Shaping a small binder to a DinB-like protein

A tryptophan sits midway along one helix of our target, a DinB-like domain-containing protein from Rubinisphaera, with hydrophobic and polar side chains around it. Facing it is a 65-residue minibinder built on two helices. Every structure and every change in binding here comes from computation, and none from measurement.

The target sequence is: MQDFKARLLHGLNTARNYTNELLSALSSESEWLHRATSGGNHALWIAGHLAVVDNAFIGRFDESRAWTDHDDWKTLFGKGSQPHDDAAAYPSVETIRETMAERRAVLLECLESCSDEDFLRELPPGAPPFLYDIASMFQMGAWHEGIHAGQLSIIHRQLGHPPLR

The starting binder is: MRRKFKDREELREFFREFYEEMKEYLEDQYEKYGFSDDAYRFLMLMLEEFMRDMMEFYMDIVFDR

Co-folded model of the target and the binder:
């Protein structure tokens, strides 16, 4: 196994472990809907968003493994969506966390399968400049999750939980 | 448009500039949403490792084999 692939796997696992630790501290509907600022994201949105993003990356690597249905998830959690204040607008926390785990498992299978040639495969025209090939996609995936885990960390602290790190 | 690197120096400069852009993005996110100090430190360490790993990968594939 390449040192680079092992480092990508480590980065993705490290980011997801931090996310999961923060989410596991949340026990009530009001905690899951807490926003750190009036314009901020709450944990329900962040968790669902991370599943939608993993699915988008799966599709950029292997379209046949991406969702063919979940349009409601793309509407609720996709880029540009706004968090709802009503829990009834969302799938259950259990469903969201199961979906996060399921999409992450598929994404990691995709990463495990990559050759050096796969990593250098360029993304289609119109992709954001910082997502120029498959290697950059996996790295920016870990970074993007880290940013959202940062958002979760202040929610976690505001709810009175001790810092994890 | 695809990234082409004339030499190792151009590749190093690309990743240095990209690191600074991502650092600015992190600081904007911190200002907008807030992070704990521990989360900020964690993200900065990840960014440093990320840029090093990407630069080493491309250096090896493109120039060193």
């Amino acid at each position: 196994m390449q040192d680079f692939k092992a480092r990508l796997l480590h980065g993705l696992n490290t980011a997801r472990n931090y996310t999961n630790e923060l989410l596991s501290a949340l026990s009530s509907e009001s905690e899951w809907l807490h926003r750190a600022t009036s314009g901020g994201n709450h944990a329900l949105w962040i968790a669902g968003h991370l599943a939608v993003v993993d699915n988008a990356f799966i599709g950029r690597f292997d379209e046949s493994r991406a969702w063919t249905d979940h349009d409601d998830w793309k509407t609720l959690f996709g880029k540009g969506s706004q968090p709802h204040d009503d829990a009834a607008a969302y799938p259950s926390v259990e469903t969201i966390r199961e979906t996060m785990a399921e999409r992450r498992a598929v994404l990691l299978e995709c990463l495990e399968s990559c050759s050096d040639e796969d990593f250098l495969r360029e993304l289609p025209p119109g992709a954001p400049p910082f997502l120029y090939d498959i290697a950059s996609m996996f790295q920016m995936g870990a970074w993007h999750e880290g940013i959202h885990a940062g958002q979760l960390s202040i929610i976690h602290r505001q709810l009175g939980h001790p810092p994890l790190r | 448009m695809r990234r082409k690197f004339k030499d190792r120096e151009e590749l190093r400069e690309f990743f240095r500039e990209f690191y600074e852009e991502m650092k600015e993005y992190l600081e904007d996110q911190y200002e907008k949403y807030g992070f704990s100090d521990d989360a900020y430190r964690f993200l900065m360490l990840m960014l440093e490792e990320f840029m090093r790993d990407m630069m080493e990968f491309y250096m090896d594939i493109v120039f060193d084999r």

That tryptophan is Trp143. Each design makes swaps in the parent, the best binder so far, and is compared with it. Residues written like Trp143 belong to the target unless I assign them to the binder.

We begin with alanine 39 to histidine and phenylalanine 57 to valine. Think of the pair as a large downgrade to predicted binding. In the binder's second helix, the alanine rests against Tyr18, and the phenylalanine against Phe4, Phe119 and Leu120. The new design has no reliable pose, so crowding at one site and lost bulk at the other are only guesses.

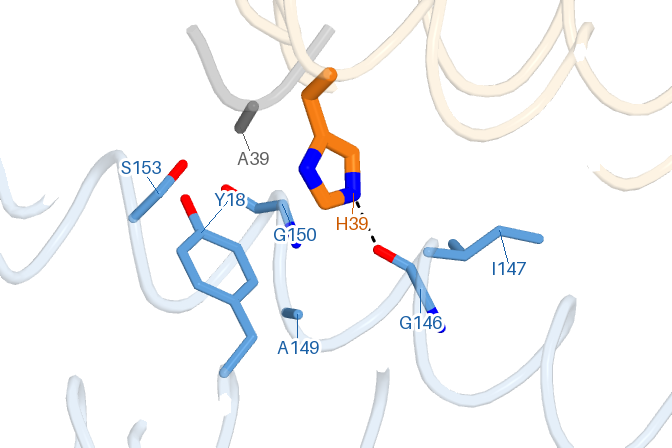
Alanine 39 to histidine near Tyr18 and Ser153, with the old side chain gray, the new one orange and the target's residues blue. Each close-up shows one of several predicted models, with close polar atoms joined by dashes; a bond that most other predictions lack is treated as absent in the text.

The verdict on phenylalanine 14 to glutamate, methionine 46 to phenylalanine and phenylalanine 57 to methionine is about the same predicted binding. Position 14, in the first helix, lets go of Tyr132, and 57 trades Phe119 and Leu120 for Met1. The ring at 46 adds Gly11 and Ala15. Gains and losses may cancel, and the parent stays.

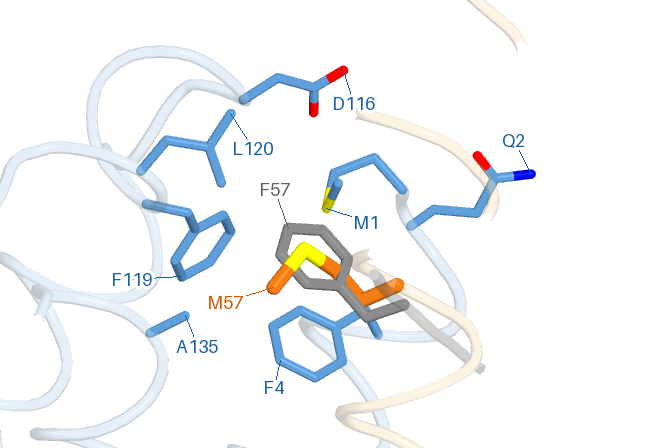
Phenylalanine 57 to methionine, with Met1, Phe4, Phe119 and Leu120.

Now the binder is altered by phenylalanine 35 to tyrosine, and its modelled grip loosens. From the loop between the helices, the phenylalanine lies on Ile147, Gly150 and Gln151. Tyrosine instead hydrogen-bonds to the backbone of Ile147, while binder residues 36, 38 and 39 lose contacts. Accommodating the hydroxyl probably displaces the loop.

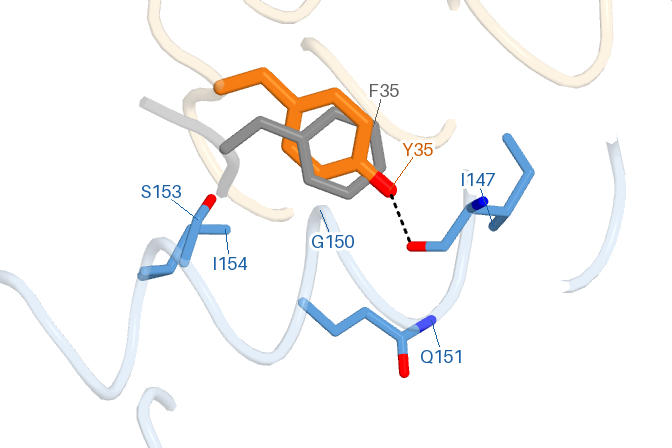
Phenylalanine 35 to tyrosine, with Ile147, Gly150 and Gln151.

With methionine 46 to leucine and glutamate 56 to alanine, predicted binding deteriorates. Leucine still touches Ala142, but alanine cannot keep the glutamate's salt bridge to Arg7, and hydrogen bonds to Gln151 and Ser153 disappear elsewhere. Either swap could be responsible.

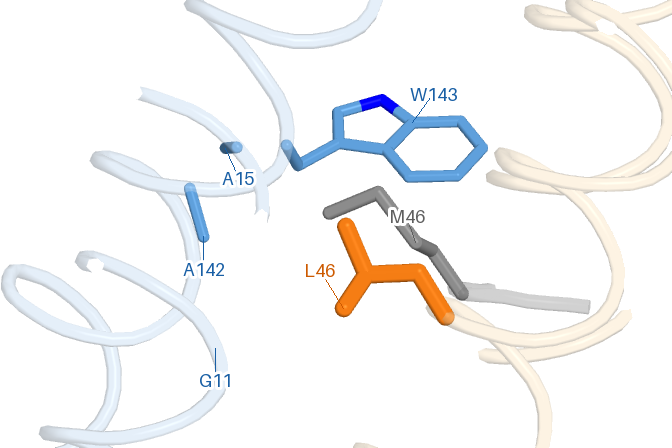
Methionine 46 to leucine, with Ala142 and Trp143.

Following phenylalanine 35 to methionine, alanine 39 to lysine and leucine 43 to asparagine, the target is expected to be bound far worse. In the parent these residues cover Tyr18 and the helix face from Trp143 to Gln151. No trustworthy pose emerges, though putting polar groups against that surface is plausibly costly.

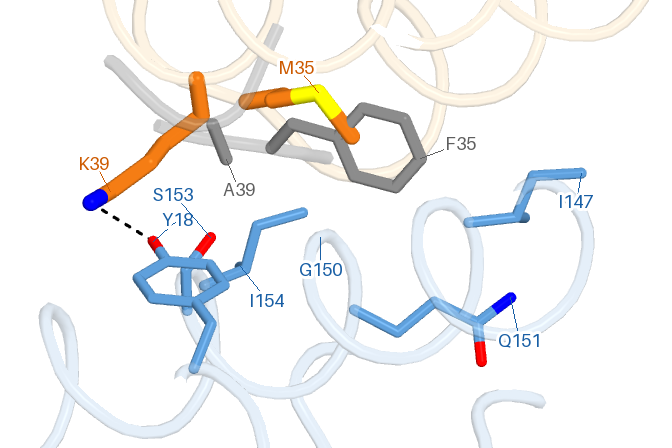
Phenylalanine 35 to methionine and alanine 39 to lysine, with Tyr18, Ile147 and Gly150.

For alanine 39 to serine alone, the predicted outcome is a loss of affinity. Serine hydrogen-bonds to Tyr18 and Ser153, but the binder's Ser36 loses its backbone bond to Ser153, and its Phe42 leaves Tyr18. The new bonds seem to come at the neighbours' expense.

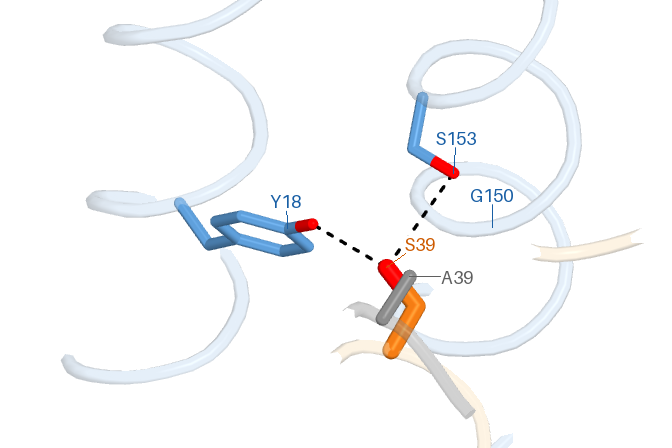
Alanine 39 to serine, with Tyr18, Gly150 and Ser153.

Think of methionine 54 to threonine as a downgrade to computed binding. From the second helix, methionine reaches Phe4, Ala135, Ser136 and Gln139. The shorter threonine offers just a hydrogen bond to Gln139, apparently a poor exchange for that packing.

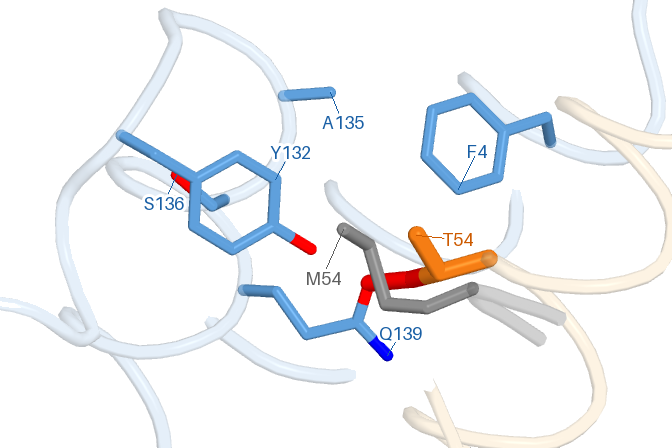
Methionine 54 to threonine, with Phe4, Ala135, Ser136 and Gln139.

The verdict on phenylalanine 18 to leucine, phenylalanine 35 to lysine and leucine 47 to phenylalanine is reduced predicted binding. Position 18 keeps Phe130 but loses Met140, and 47 stays on Trp143. Lysine abandons the ring's patch and only grazes Ile154. That fits a need for phenylalanine at 35, though the blame may be shared.

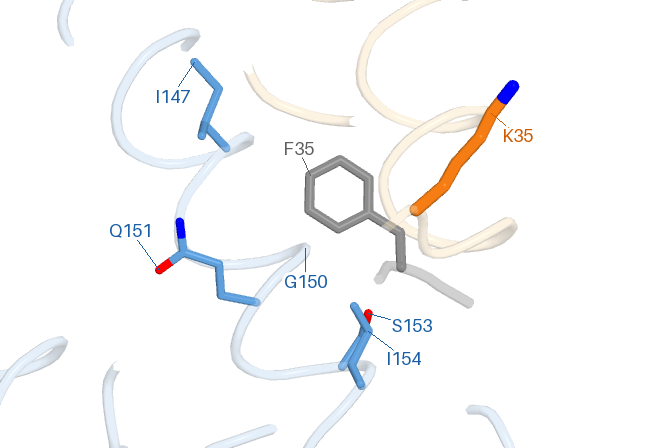
Phenylalanine 35 to lysine, with Ile147, Gly150, Gln151 and Ile154.

Near its tail, the binder is altered by isoleucine 61 to tyrosine, which loosens its predicted hold. The side chain keeps Asp116 but exchanges Leu120 for Met1, and the binder's Tyr58 comes off Tyr132. The compact isoleucine presumably fits better beside Leu120.

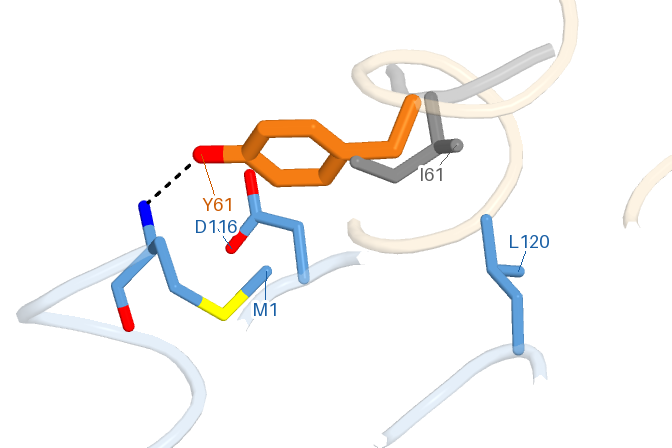
Isoleucine 61 to tyrosine, with Met1, Asp116 and Leu120.

With methionine 22 to glutamine and aspartate 38 to glutamate, predicted binding improves. Glutamine, in the first helix, gives up Met140 but stays on Trp143 and adds a hydrogen bond to it. Aspartate touches only Arg165, whereas the longer glutamate lies along Pro163, Leu164 and Arg165, bonding to the backbone of the last two. Either could help, and both pass into the new parent.

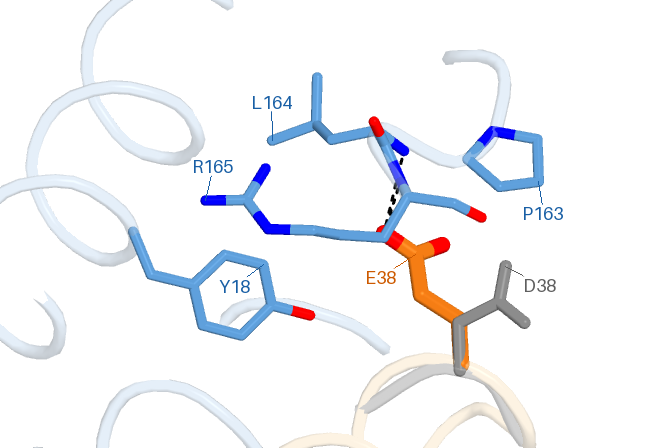
Aspartate 38 to glutamate, with Pro163, Leu164 and Arg165.

Following lysine 4 to methionine, phenylalanine 42 to proline and arginine 65 to methionine, the model expects the target to be bound much less well. Position 4 keeps Tyr132, but the binder's two ends forfeit salt bridges to Glu122 and Asp116. Proline loses the ring's contacts with Thr14 and Tyr18, and may also distort the second helix.

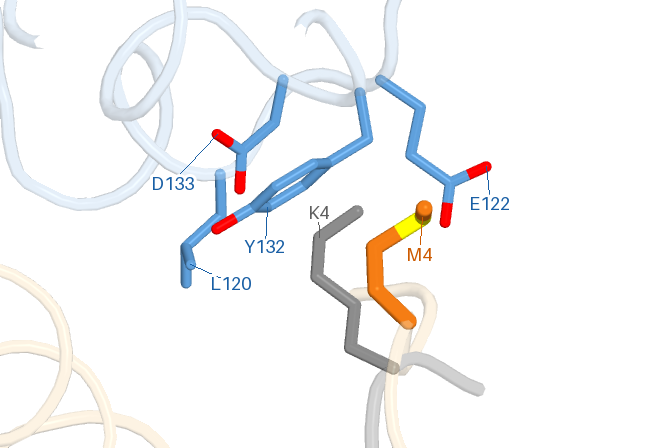
Lysine 4 to methionine, with Glu122 and Tyr132.

For arginine 3 to leucine, the predicted outcome is a large gain of affinity. The arginine, in the binder's opening loop, has no lasting contact with the target. Leucine settles on Tyr132 as the binder's Lys4 leaves it, and the backbone of its Arg2 bonds to Glu122. A hydrophobic side chain on that ring probably anchors the loop. This design becomes the parent.

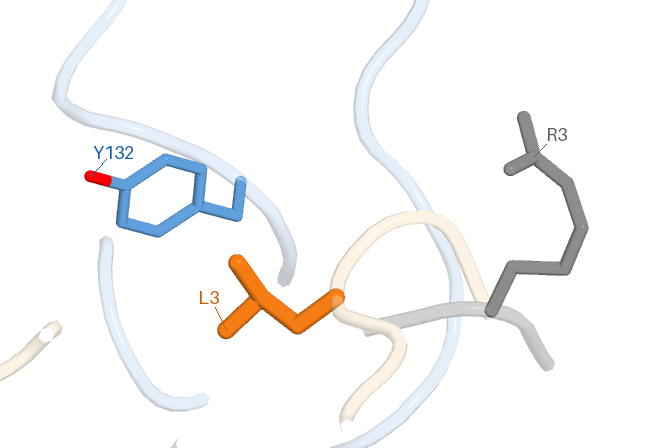
Arginine 3 to leucine beside Tyr132, with the old binder laid onto the new pose.

Think of leucine 3 to phenylalanine with glutamine 29 to lysine as a steep downgrade in modelled binding. Position 3 moves from Tyr132 to Leu120, and the neighbouring backbone bond to Glu122 goes. In the first helix, lysine loses the glutamine's packing on Ile147 and hydrogen bond to Gln151. We cannot separate the two effects.

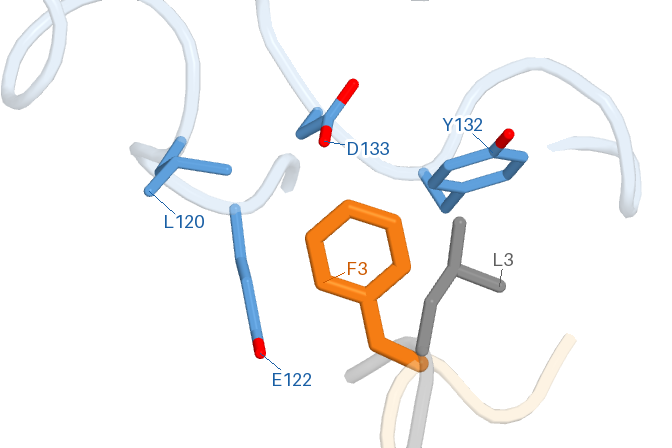
Leucine 3 to phenylalanine, with Leu120, Glu122 and Tyr132.

The verdict on phenylalanine 14 to histidine, leucine 26 to lysine and phenylalanine 50 to glutamine is sharply reduced predicted binding. Histidine leaves Tyr132, and lysine keeps Trp143 but loses Ile147. Position 50, in the second helix, gives up Gly11, Ala142 and Trp143, retaining Gln139 and hydrogen-bonding to it. Shedding so much hydrophobic contact at once may be the trouble.

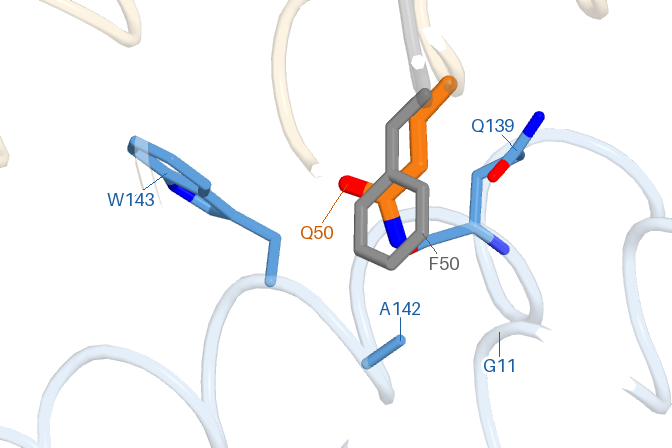
Phenylalanine 50 to glutamine, with Gly11, Gln139, Ala142 and Trp143.

Next the binder is altered by methionine 1 to isoleucine and tyrosine 25 to histidine, and its computed grip loosens greatly. Position 1 loses a backbone bond to Glu122. Histidine hardly reaches Ile147, where tyrosine packs, and the binder's Leu26 slips off it too. Uncovering Ile147 may matter, but neither swap is tested alone.

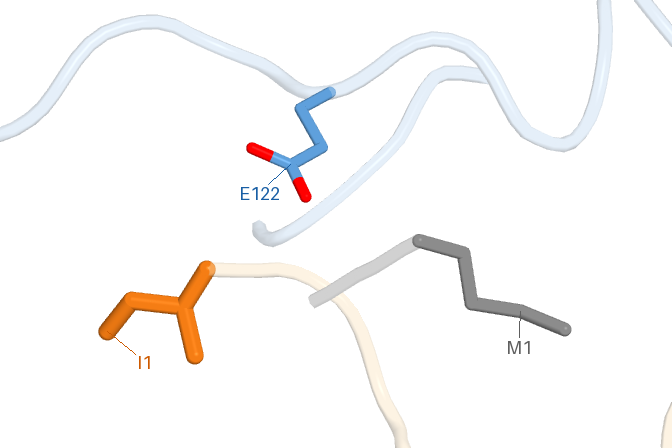
Methionine 1 to isoleucine beside Glu122, with the old binder laid onto the new pose.

With serine 36 to threonine, phenylalanine 50 to serine and aspartate 60 to tryptophan, predicted binding improves. In the connecting loop, threonine keeps serine's hydrogen bonds to Ser153 and adds packing on Ile154 and Arg157. Serine at 50 sheds most of the ring's contacts but bonds to Gln139. Tryptophan reaches Met1 and Asp116, where aspartate has no stable partner. No single swap can take the credit, and all three are kept.

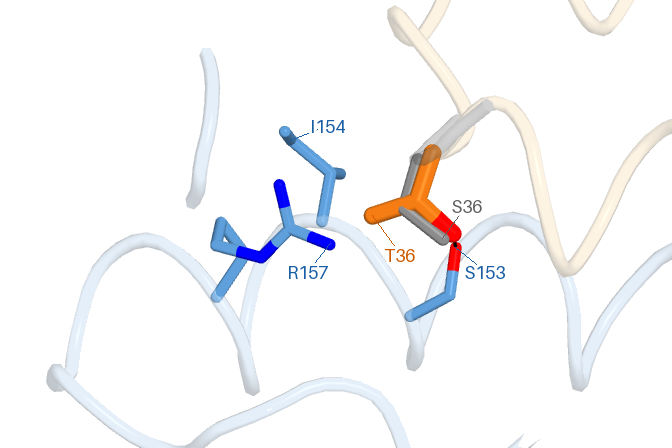
Serine 36 to threonine, with Ser153, Ile154 and Arg157.

That design is the best overall, predicted to bind far better than the start, with a confidently modelled interface. It carries the binder residues Leu3, Gln22, Thr36, Glu38, Ser50 and Trp60.

Its sequence is: MRLKFKDREELREFFREFYEEQKEYLEDQYEKYGFTDEAYRFLMLMLEESMRDMMEFYMWIVFDR

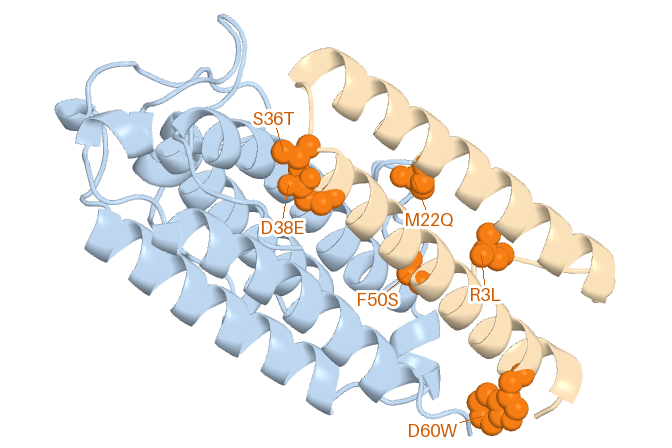
The final complex, with the target pale blue, the binder pale orange and side chains that differ from the start as orange spheres.

So what does this target want? The predictions favor hydrophobic cover over Trp143 and Ile147, supplied by the binder's Tyr25, Leu26, Phe35, Leu43 and Leu47. The single swaps support leucine at binder position 3 against Tyr132, phenylalanine at 35, a small nonpolar alanine at 39 beside Tyr18, a long methionine at 54 reaching Phe4, and isoleucine at 61 on Leu120.

With less certainty, since these come in combinations, they favor glutamines at 22 and 29 bonding to Trp143 and Gln151, threonine at 36 on Ser153, glutamate at 38 beside Arg157, and tryptophan at 60. Position 50 can do without its ring, at least in the company of the last swaps.

They discourage proline in the second helix, giving up salt bridges, and lysines around Ile147. Above all, they warn against a new hydrogen bond that costs existing packing, as happens at binder positions 35, 39 and 54.